Mutating a minibinder against YhcF

The target is YhcF, a putative HTH-type transcriptional regulator from Bacillales.

Target sequence: MKEETELLPDHFQTDPSRPIYEQFVEQIRARIVSGLIPAGSRLPSVRDLAADRRVNPTTAARTYQELERKKLIVTYRGQGTFVTNSADTIQEARKEMAVEAVRQFKDIAQSLGLTVNEMIQLADQEEA

Starting minibinder: SGRLFRLKDAAEDLVIYLEWLLREAGEGSDSRRGRELRRLLRFFRKVAERAAEEIRREERRRQ

Folding the sequences together gives this model.
């Protein structure tokens, strides 16, 4: 049986030009929608996340607040925080993630004067 | 360098999505759709890997 991947990778590269909590949200969302963090899983406390990732508690709290706003996690007072059990919510988050990613790729291609297809074709030519 | 992070993140997210499509649809290696999805998967995996390497290269230069 394979070990489950933690909430965030051990050596997560952070972009210094963006708030850390936004990057944590994006990474945790990706792990939820991929199933690496299963639906219904119990998550670490805000304090434990902050200690594990060596960030201030405000960053960890904002991360969880944003994930709750996206309905990807649910906090039950006195019981803890859990990944949603809603398959529909997870499916919508997956689609949103994919749409966002395609948009980013199109913006990069456009800045190079290319379509996404042309970028892929150029990469194929380098292998040939 | 902010562009490199966005490129890496977008490529990684598309890898996750394409892996899910292959799993959800039950696409075999022989179908046309399955072959196209795996071609895209290989491409975005390379993009993510190369972007991550370049980010590490930039970080070393700043240190």
């Amino acid at each position: 049986m394979k070990e489950e991947t933690e909430l965030l990778p051990d050596h997560f590269q952070t972009d210094p030009s963006r708030p850390i909590y936004e990057q944590f949200v994006e990474q945790i969302r990706a792990r939820i929608v991929s199933g690496l963090i299963p639906a219904g899983s119990r998550l670490p406390s805000v304090r434990d996340l902050a200690a594990d990732r060596r960030v201030n508690p405000t960053t960890a709290a904002r991360t969880y607040q944003e994930l709750e706003r996206k309905k990807l996690i649910v906090t039950y007072r006195g019981q803890g925080t859990f990944v949603t059990n809603s398959a529909d919510t997870i499916q919508e988050a997956r689609k949103e993630m994919a749409v966002e990613a395609v948009r980013q790729f199109k913006d990069i291609a456009q800045s190079l004067g290319l379509t996404v297809n042309e970028m892929i074709q150029l990469a194929d030519q380098e292998e040939a | 360098s902010g562009r490199l992070f966005r490129l890496k993140d977008a490529a990684e997210d598309l890898v996750i999505y394409l892996e899910w499509l292959l799993r959800e649809a039950g696409e075999g290696s022989d179908s046309r759709r399955g072959r196209e999805l795996r071609r895209l998967l290989r491409f975005f995996r390379k993009v993510a890997e190369r972007a991550a390497e370049e980010i590490r290269r930039e970080e070393r230069r700043r240190q």

All structures and binding changes here are predictions from a computational model, not measurements.

Round 1 tries A10L+R39K+K46R on the starting binder and is expected to reduce affinity sharply. Ala10, on the binder's first helix, sits against target Ala101, Gln104 and Phe105, while Arg39 and Lys46 on its second helix form salt bridges with target Asp124 and Glu127. The mutant cannot be placed reliably on the target. Both positive charges survive, so crowding by the larger leucine is a plausible cause.

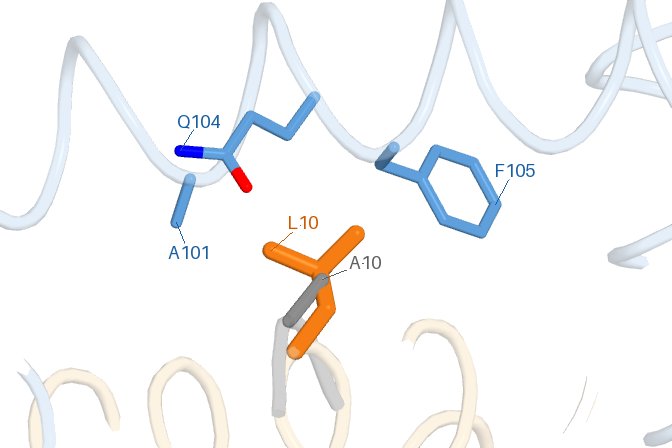
A10L, with the old side chain in gray, the new one in orange, and target Ala101, Gln104 and Phe105 in blue. The close-ups each come from a single predicted structure, whose polar contacts are dashed; the description keeps to bonds found in a majority of the models.

Round 2, K8Q+F43M+I55L, is disfavored by the calculation. Binder Phe43 rests on target Ile120 and Ala123, whereas methionine keeps only Ile120. Position 8 loses a faint contact with target Gln13, and position 55 retains one. Trading a broad, rigid ring for a flexible chain may leave this hydrophobic patch less well covered.

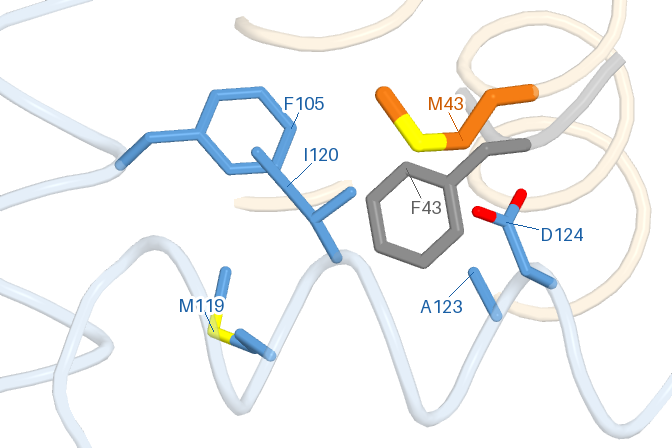
F43M beside target Phe105, Met119, Ile120 and Ala123.

In round 3, K8M+F44M+R56M is predicted to be very harmful. Binder Phe44 originally meets target Phe105, while Lys8 and Arg56 only graze target Gln13. No convincing complex emerges for the mutant. Lost packing between aromatic rings could be responsible, though two positive charges disappear as well.

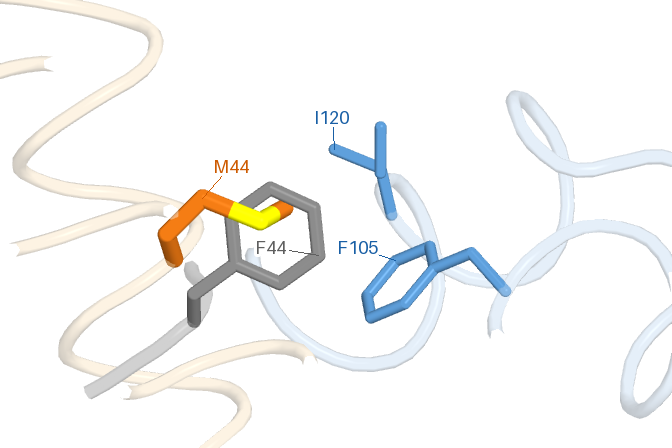
F44M with target Phe105 and Ile120.

Round 4 brings G2S+F5K+L7W, which the calculation strongly disfavors. Binder Phe5 lies along the target loop from Gln13 to Pro16, with Gly2 at its fringe, and Leu7 nestles against target Phe105 and Ile108. The mutant's placement is uncertain, but lysine may be a poor substitute for a flat ring, and tryptophan may not fit where leucine does.

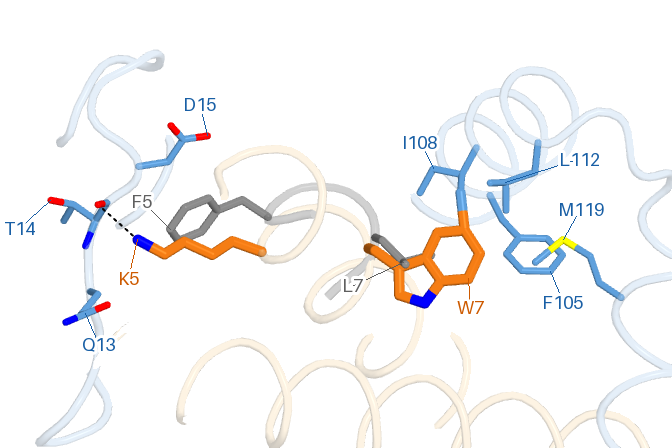
L7W and F5K with target Gln13, Thr14, Asp15, Phe105 and Ile108.

Round 5, F5R+L14E+R56Y, is expected to reduce affinity greatly. Besides removing the Phe5 ring and changing peripheral Arg56, it replaces binder Leu14, which contacts target Ala101 and Phe105. The model finds no dependable binding mode. Burying a charged glutamate against those nonpolar residues would probably be costly, since it must shed water without gaining a partner.

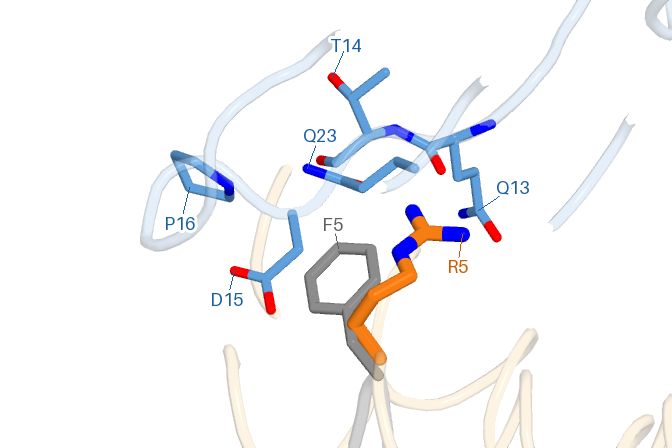
F5R, overlaid on the earlier design's pose, with target Gln13, Thr14, Asp15 and Pro16.

Round 6 tests K8R+E12L+F44H and is predicted to be harmless, with no real gain. Binder Arg8 leans on target Phe12 and hydrogen-bonds to the Gln13 backbone, Leu12 skims target Phe12, and His44 preserves the contact with target Phe105, suggesting that another flat ring can serve there.

Elsewhere, binder Asp13 gains a salt bridge with target Arg29, and binder Trp20 and Arg23 reach target Ser34, while binder Ile16 loses target Met97. These new contacts do not add up to a better prediction, and the starting design remains the parent sequence.

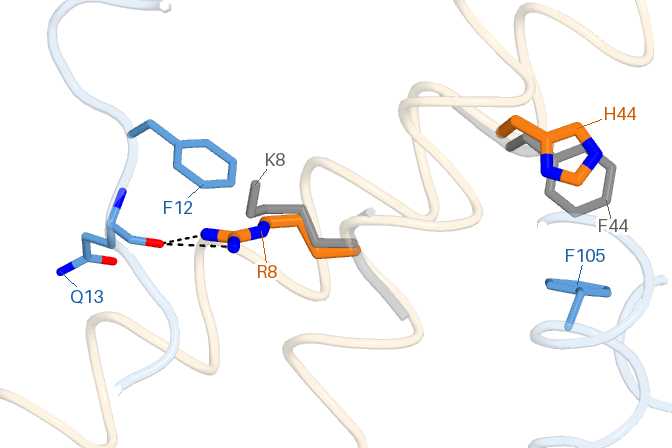
K8R and F44H with target Phe12, Gln13 and Phe105.

In round 7, R6Q+L14Y+I55Y is heavily disfavored by the calculation. Binder Arg6 and Ile55 only brush target Gln104 and Gln13, respectively, so suspicion falls on Leu14. Tyrosine may be too long and polar for its place beside target Ala101 and Phe105, although there is no trustworthy mutant structure to confirm this.

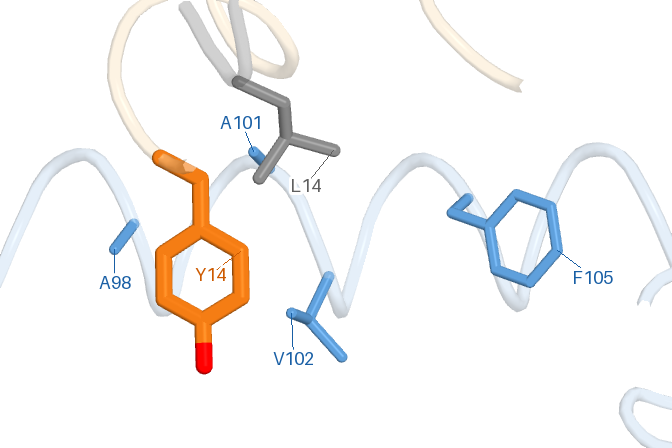
L14Y among target Ala98, Ala101, Val102 and Phe105.

Round 8, R3M+D9N+E59R, is expected to enhance affinity. Binder Met3 settles onto target Ile108, which arginine hardly reaches. Asn9 removes a negative charge from beside target Glu26, and Arg59 hydrogen-bonds to the backbone of target Thr14, where glutamate only skims Gln13. The unchanged binder Arg6 also gains a hydrogen bond to target Gln104 and packing against Ile108. Better hydrophobic coverage, less repulsion and new hydrogen bonds may all contribute. This variant becomes the parent sequence.

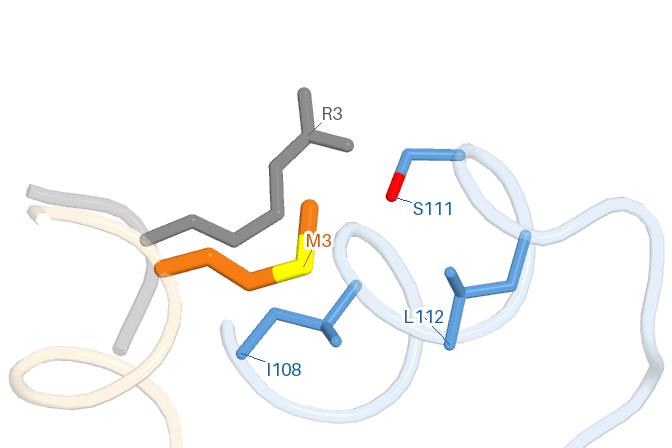
R3M near target Ile108, Ser111 and Leu112.

Round 9 introduces M3Q+F5W+R50S and is predicted to be harmful. Binder Gln3 largely lets go of target Ile108, Trp5 follows the target loop but misses Pro16, and Ser50 loses the salt bridge that Arg50 makes with target Glu126 in the parent sequence. Poorer packing at positions 3 and 5 is a reasonable explanation, but the three effects cannot be separated.

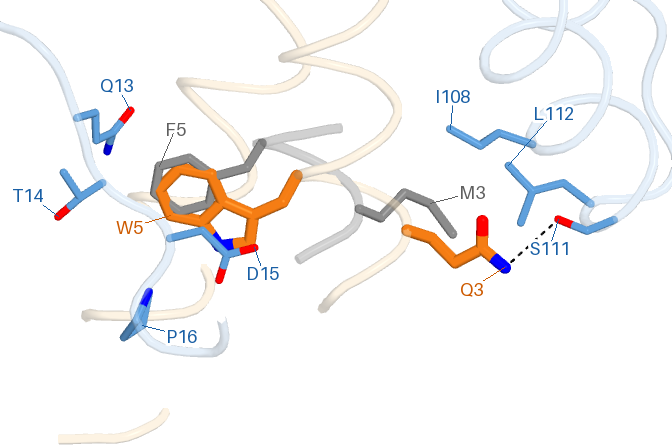
F5W and M3Q with target Gln13 through Pro16 and Ile108.

With Y17W+W20R+F43I, round 10 is expected to reduce affinity substantially. Binder Tyr17 and Trp20 both lie against target Arg94, with Tyr17 also covering Ala98, and binder Phe43 now spans target Phe105, Met119, Ile120 and Ala123. The mutant has no well-defined position. Arginine at 20 could repel target Arg94, and reshaping three aromatic contacts at once probably spoils the fit.

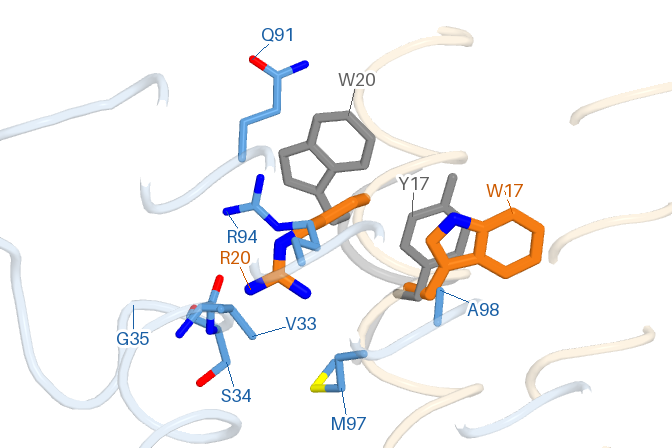
Y17W and W20R, overlaid on the earlier design's pose, with target Ser34, Arg94, Met97 and Ala98.

Round 11, F43W+K46E+R50E, is predicted to be severely harmful. The charge reversals remove the binder's salt bridges to target Glu127 and Glu126, and leave Glu46 close to the equally negative Glu127. Binder Trp43 keeps target Phe105 and Ala123 but loses Met119 and Ile120. Repulsion and poorer packing likely act together.

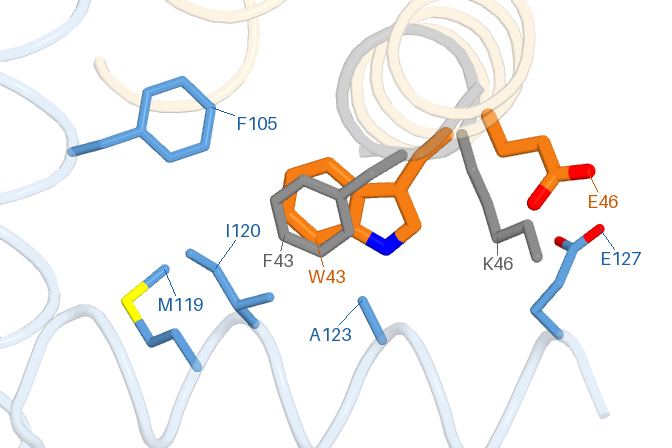
F43W and K46E with target Phe105, Met119, Ile120, Ala123 and Glu127.

Round 12 tries L7M+V47S+R56E, and the calculation favors it. Binder Met7 covers target Phe105 and Ile108 just as leucine does. Ser47 lightly touches Phe105, where Val47 in the parent sequence has no consistent contact, and position 56 still only grazes target Gln13. Flexible methionine may fit more comfortably, but the contacts do not really explain the gain. All three mutations pass into the new parent sequence.

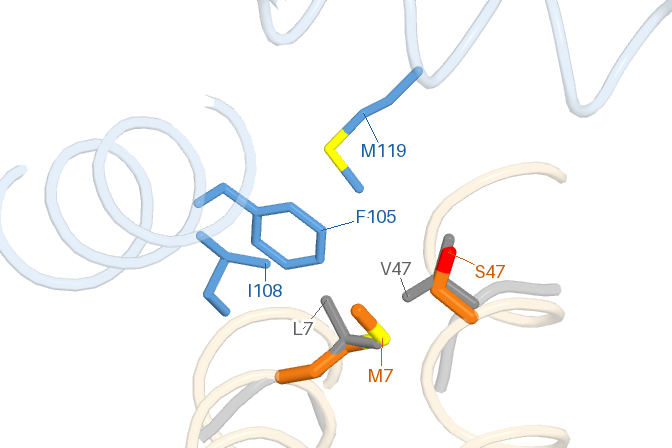
L7M and V47S with target Phe105, Ile108 and Met119.

In round 13, L14I+F44Y+S47L is expected to reduce affinity markedly. Binder Leu14 reaches target Ala101, Val102 and Phe105, but isoleucine, which branches closer to the backbone, keeps only Ala101. Binder Tyr44 and Leu47 both press on Phe105, while Met7 loses it. Extra bulk on the second helix, combined with a different shape at 14, may disturb how the first helix meets this ring.

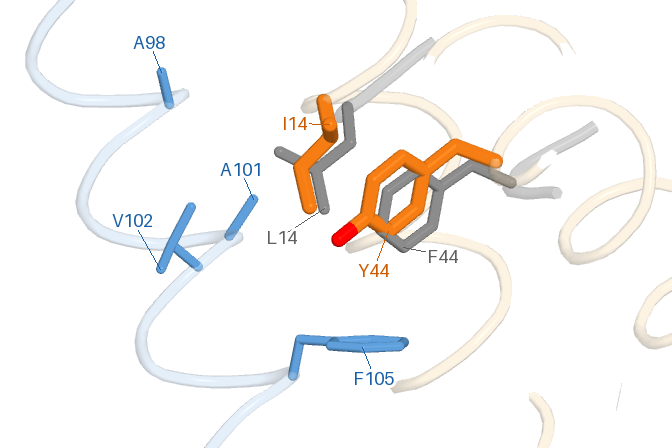
L14I and F44Y with target Ala98, Ala101, Val102 and Phe105.

Round 14, A11G+G28E+R50V, is predicted to be neutral, so the parent sequence stays. Binder Gly11 gives up most of alanine's contact with target Phe105, and loop position 28 has no lasting contact either way. Val50 drops the salt bridge to target Glu126. That pairing therefore looks dispensable, which points toward the other mutations in rounds 9 and 11.

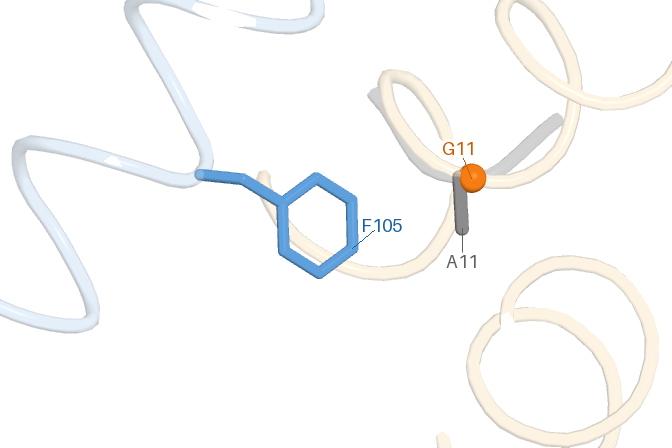
A11G beside target Phe105.

Round 15 combines R6K+A11M+F43N and is strongly disfavored by the calculation. In the parent sequence, Arg6 engages target Gln104 and Ile108, Ala11 abuts target Phe105, and Phe43 covers target Met119, Ile120 and Ala123. The model cannot settle on a complex for the mutant. Methionine may overfill the space at 11, and small, polar asparagine seems ill suited to a hydrophobic patch.

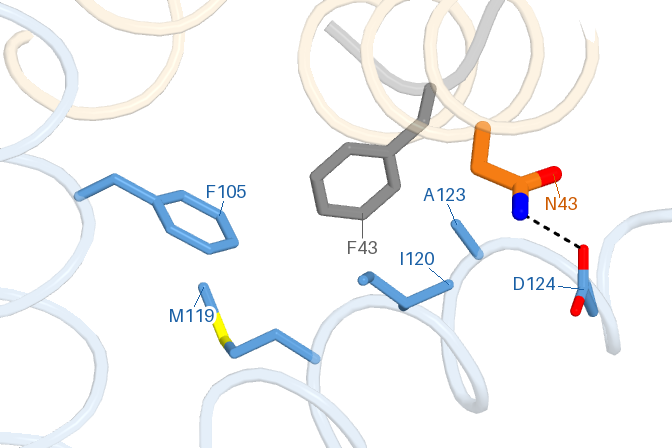
F43N with target Phe105, Met119, Ile120 and Ala123.

In round 16, F5L+L14H+A52L is predicted to be highly harmful. Binder Ala52 is marginal to the interface, but Phe5 holds the target's Gln13 to Pro16 loop and Leu14 fits against target Ala101, Val102 and Phe105. With no credible bound arrangement to inspect, the likely culprits are the missing ring at 5 and a polar histidine in nonpolar surroundings.

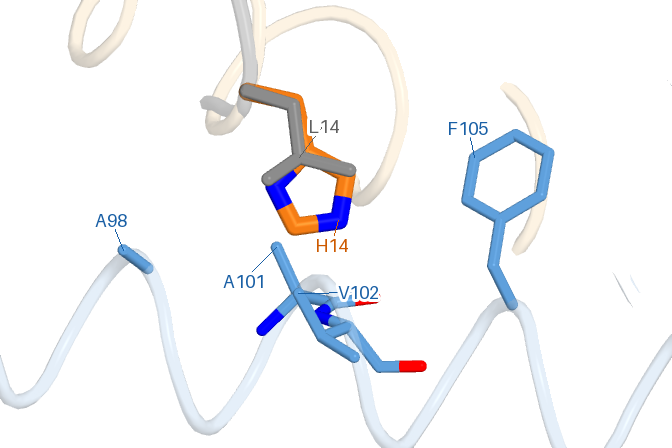
L14H, overlaid on the earlier design's pose, with target Ala98, Ala101, Val102 and Phe105.

Round 17, R6K+A11M+I55V, is expected to reduce affinity steeply, and it too yields no reliable complex. It repeats two mutations from round 15 with Phe43 intact. Since binder Ile55 scarcely reaches target Gln13, the shared pair is probably damaging in itself. Lysine may miss the hydrogen bond to target Gln104, methionine may collide with target Phe105, or both.

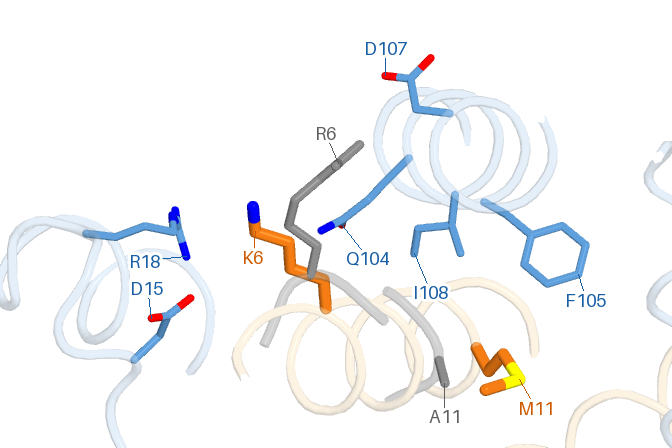
R6K and A11M with target Gln104, Phe105, Asp107 and Ile108.

The best design overall comes from round 12. It carries R3M+L7M+D9N+V47S+R56E+E59R, has a confidently modelled interface, and is predicted to bind far better than the starting minibinder.

Final sequence: SGMLFRMKNAAEDLVIYLEWLLREAGEGSDSRRGRELRRLLRFFRKSAERAAEEIERERRRRQ

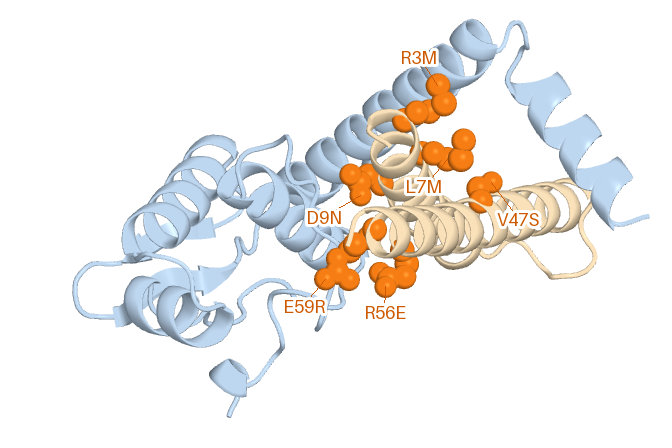
The final complex, with the target in pale blue, the binder in pale orange, and side chains that differ from the start as orange spheres.

The predictions favor a binder that fits closely around target Phe105 and its hydrophobic neighbors. That means methionine at binder position 7, leucine at 14, small residues at 10 and 11, and a ring at 44, where histidine appears tolerable in place of phenylalanine. Aromatic residues extend the interface: binder Phe5 on the target's Gln13 to Pro16 loop, Phe43 on target Met119, Ile120 and Ala123, and Tyr17 and Trp20 on target Arg94.

At the edges, the calculation favors binder Met3 against target Ile108, Arg6 by target Gln104, a neutral residue at 9 near target Glu26, and Arg59 at the target Thr14 backbone. The best design also keeps positive residues at 39 and 46 opposite target Asp124 and Glu127, while the salt bridge from 50 seems optional. Because every mutation is tested in company, these preferences remain inferences. The changes they argue against are added bulk at 10 or 11, polar or differently shaped residues at 14, replacing phenylalanine at 5 or 43, and negative charge facing the target's acidic residues.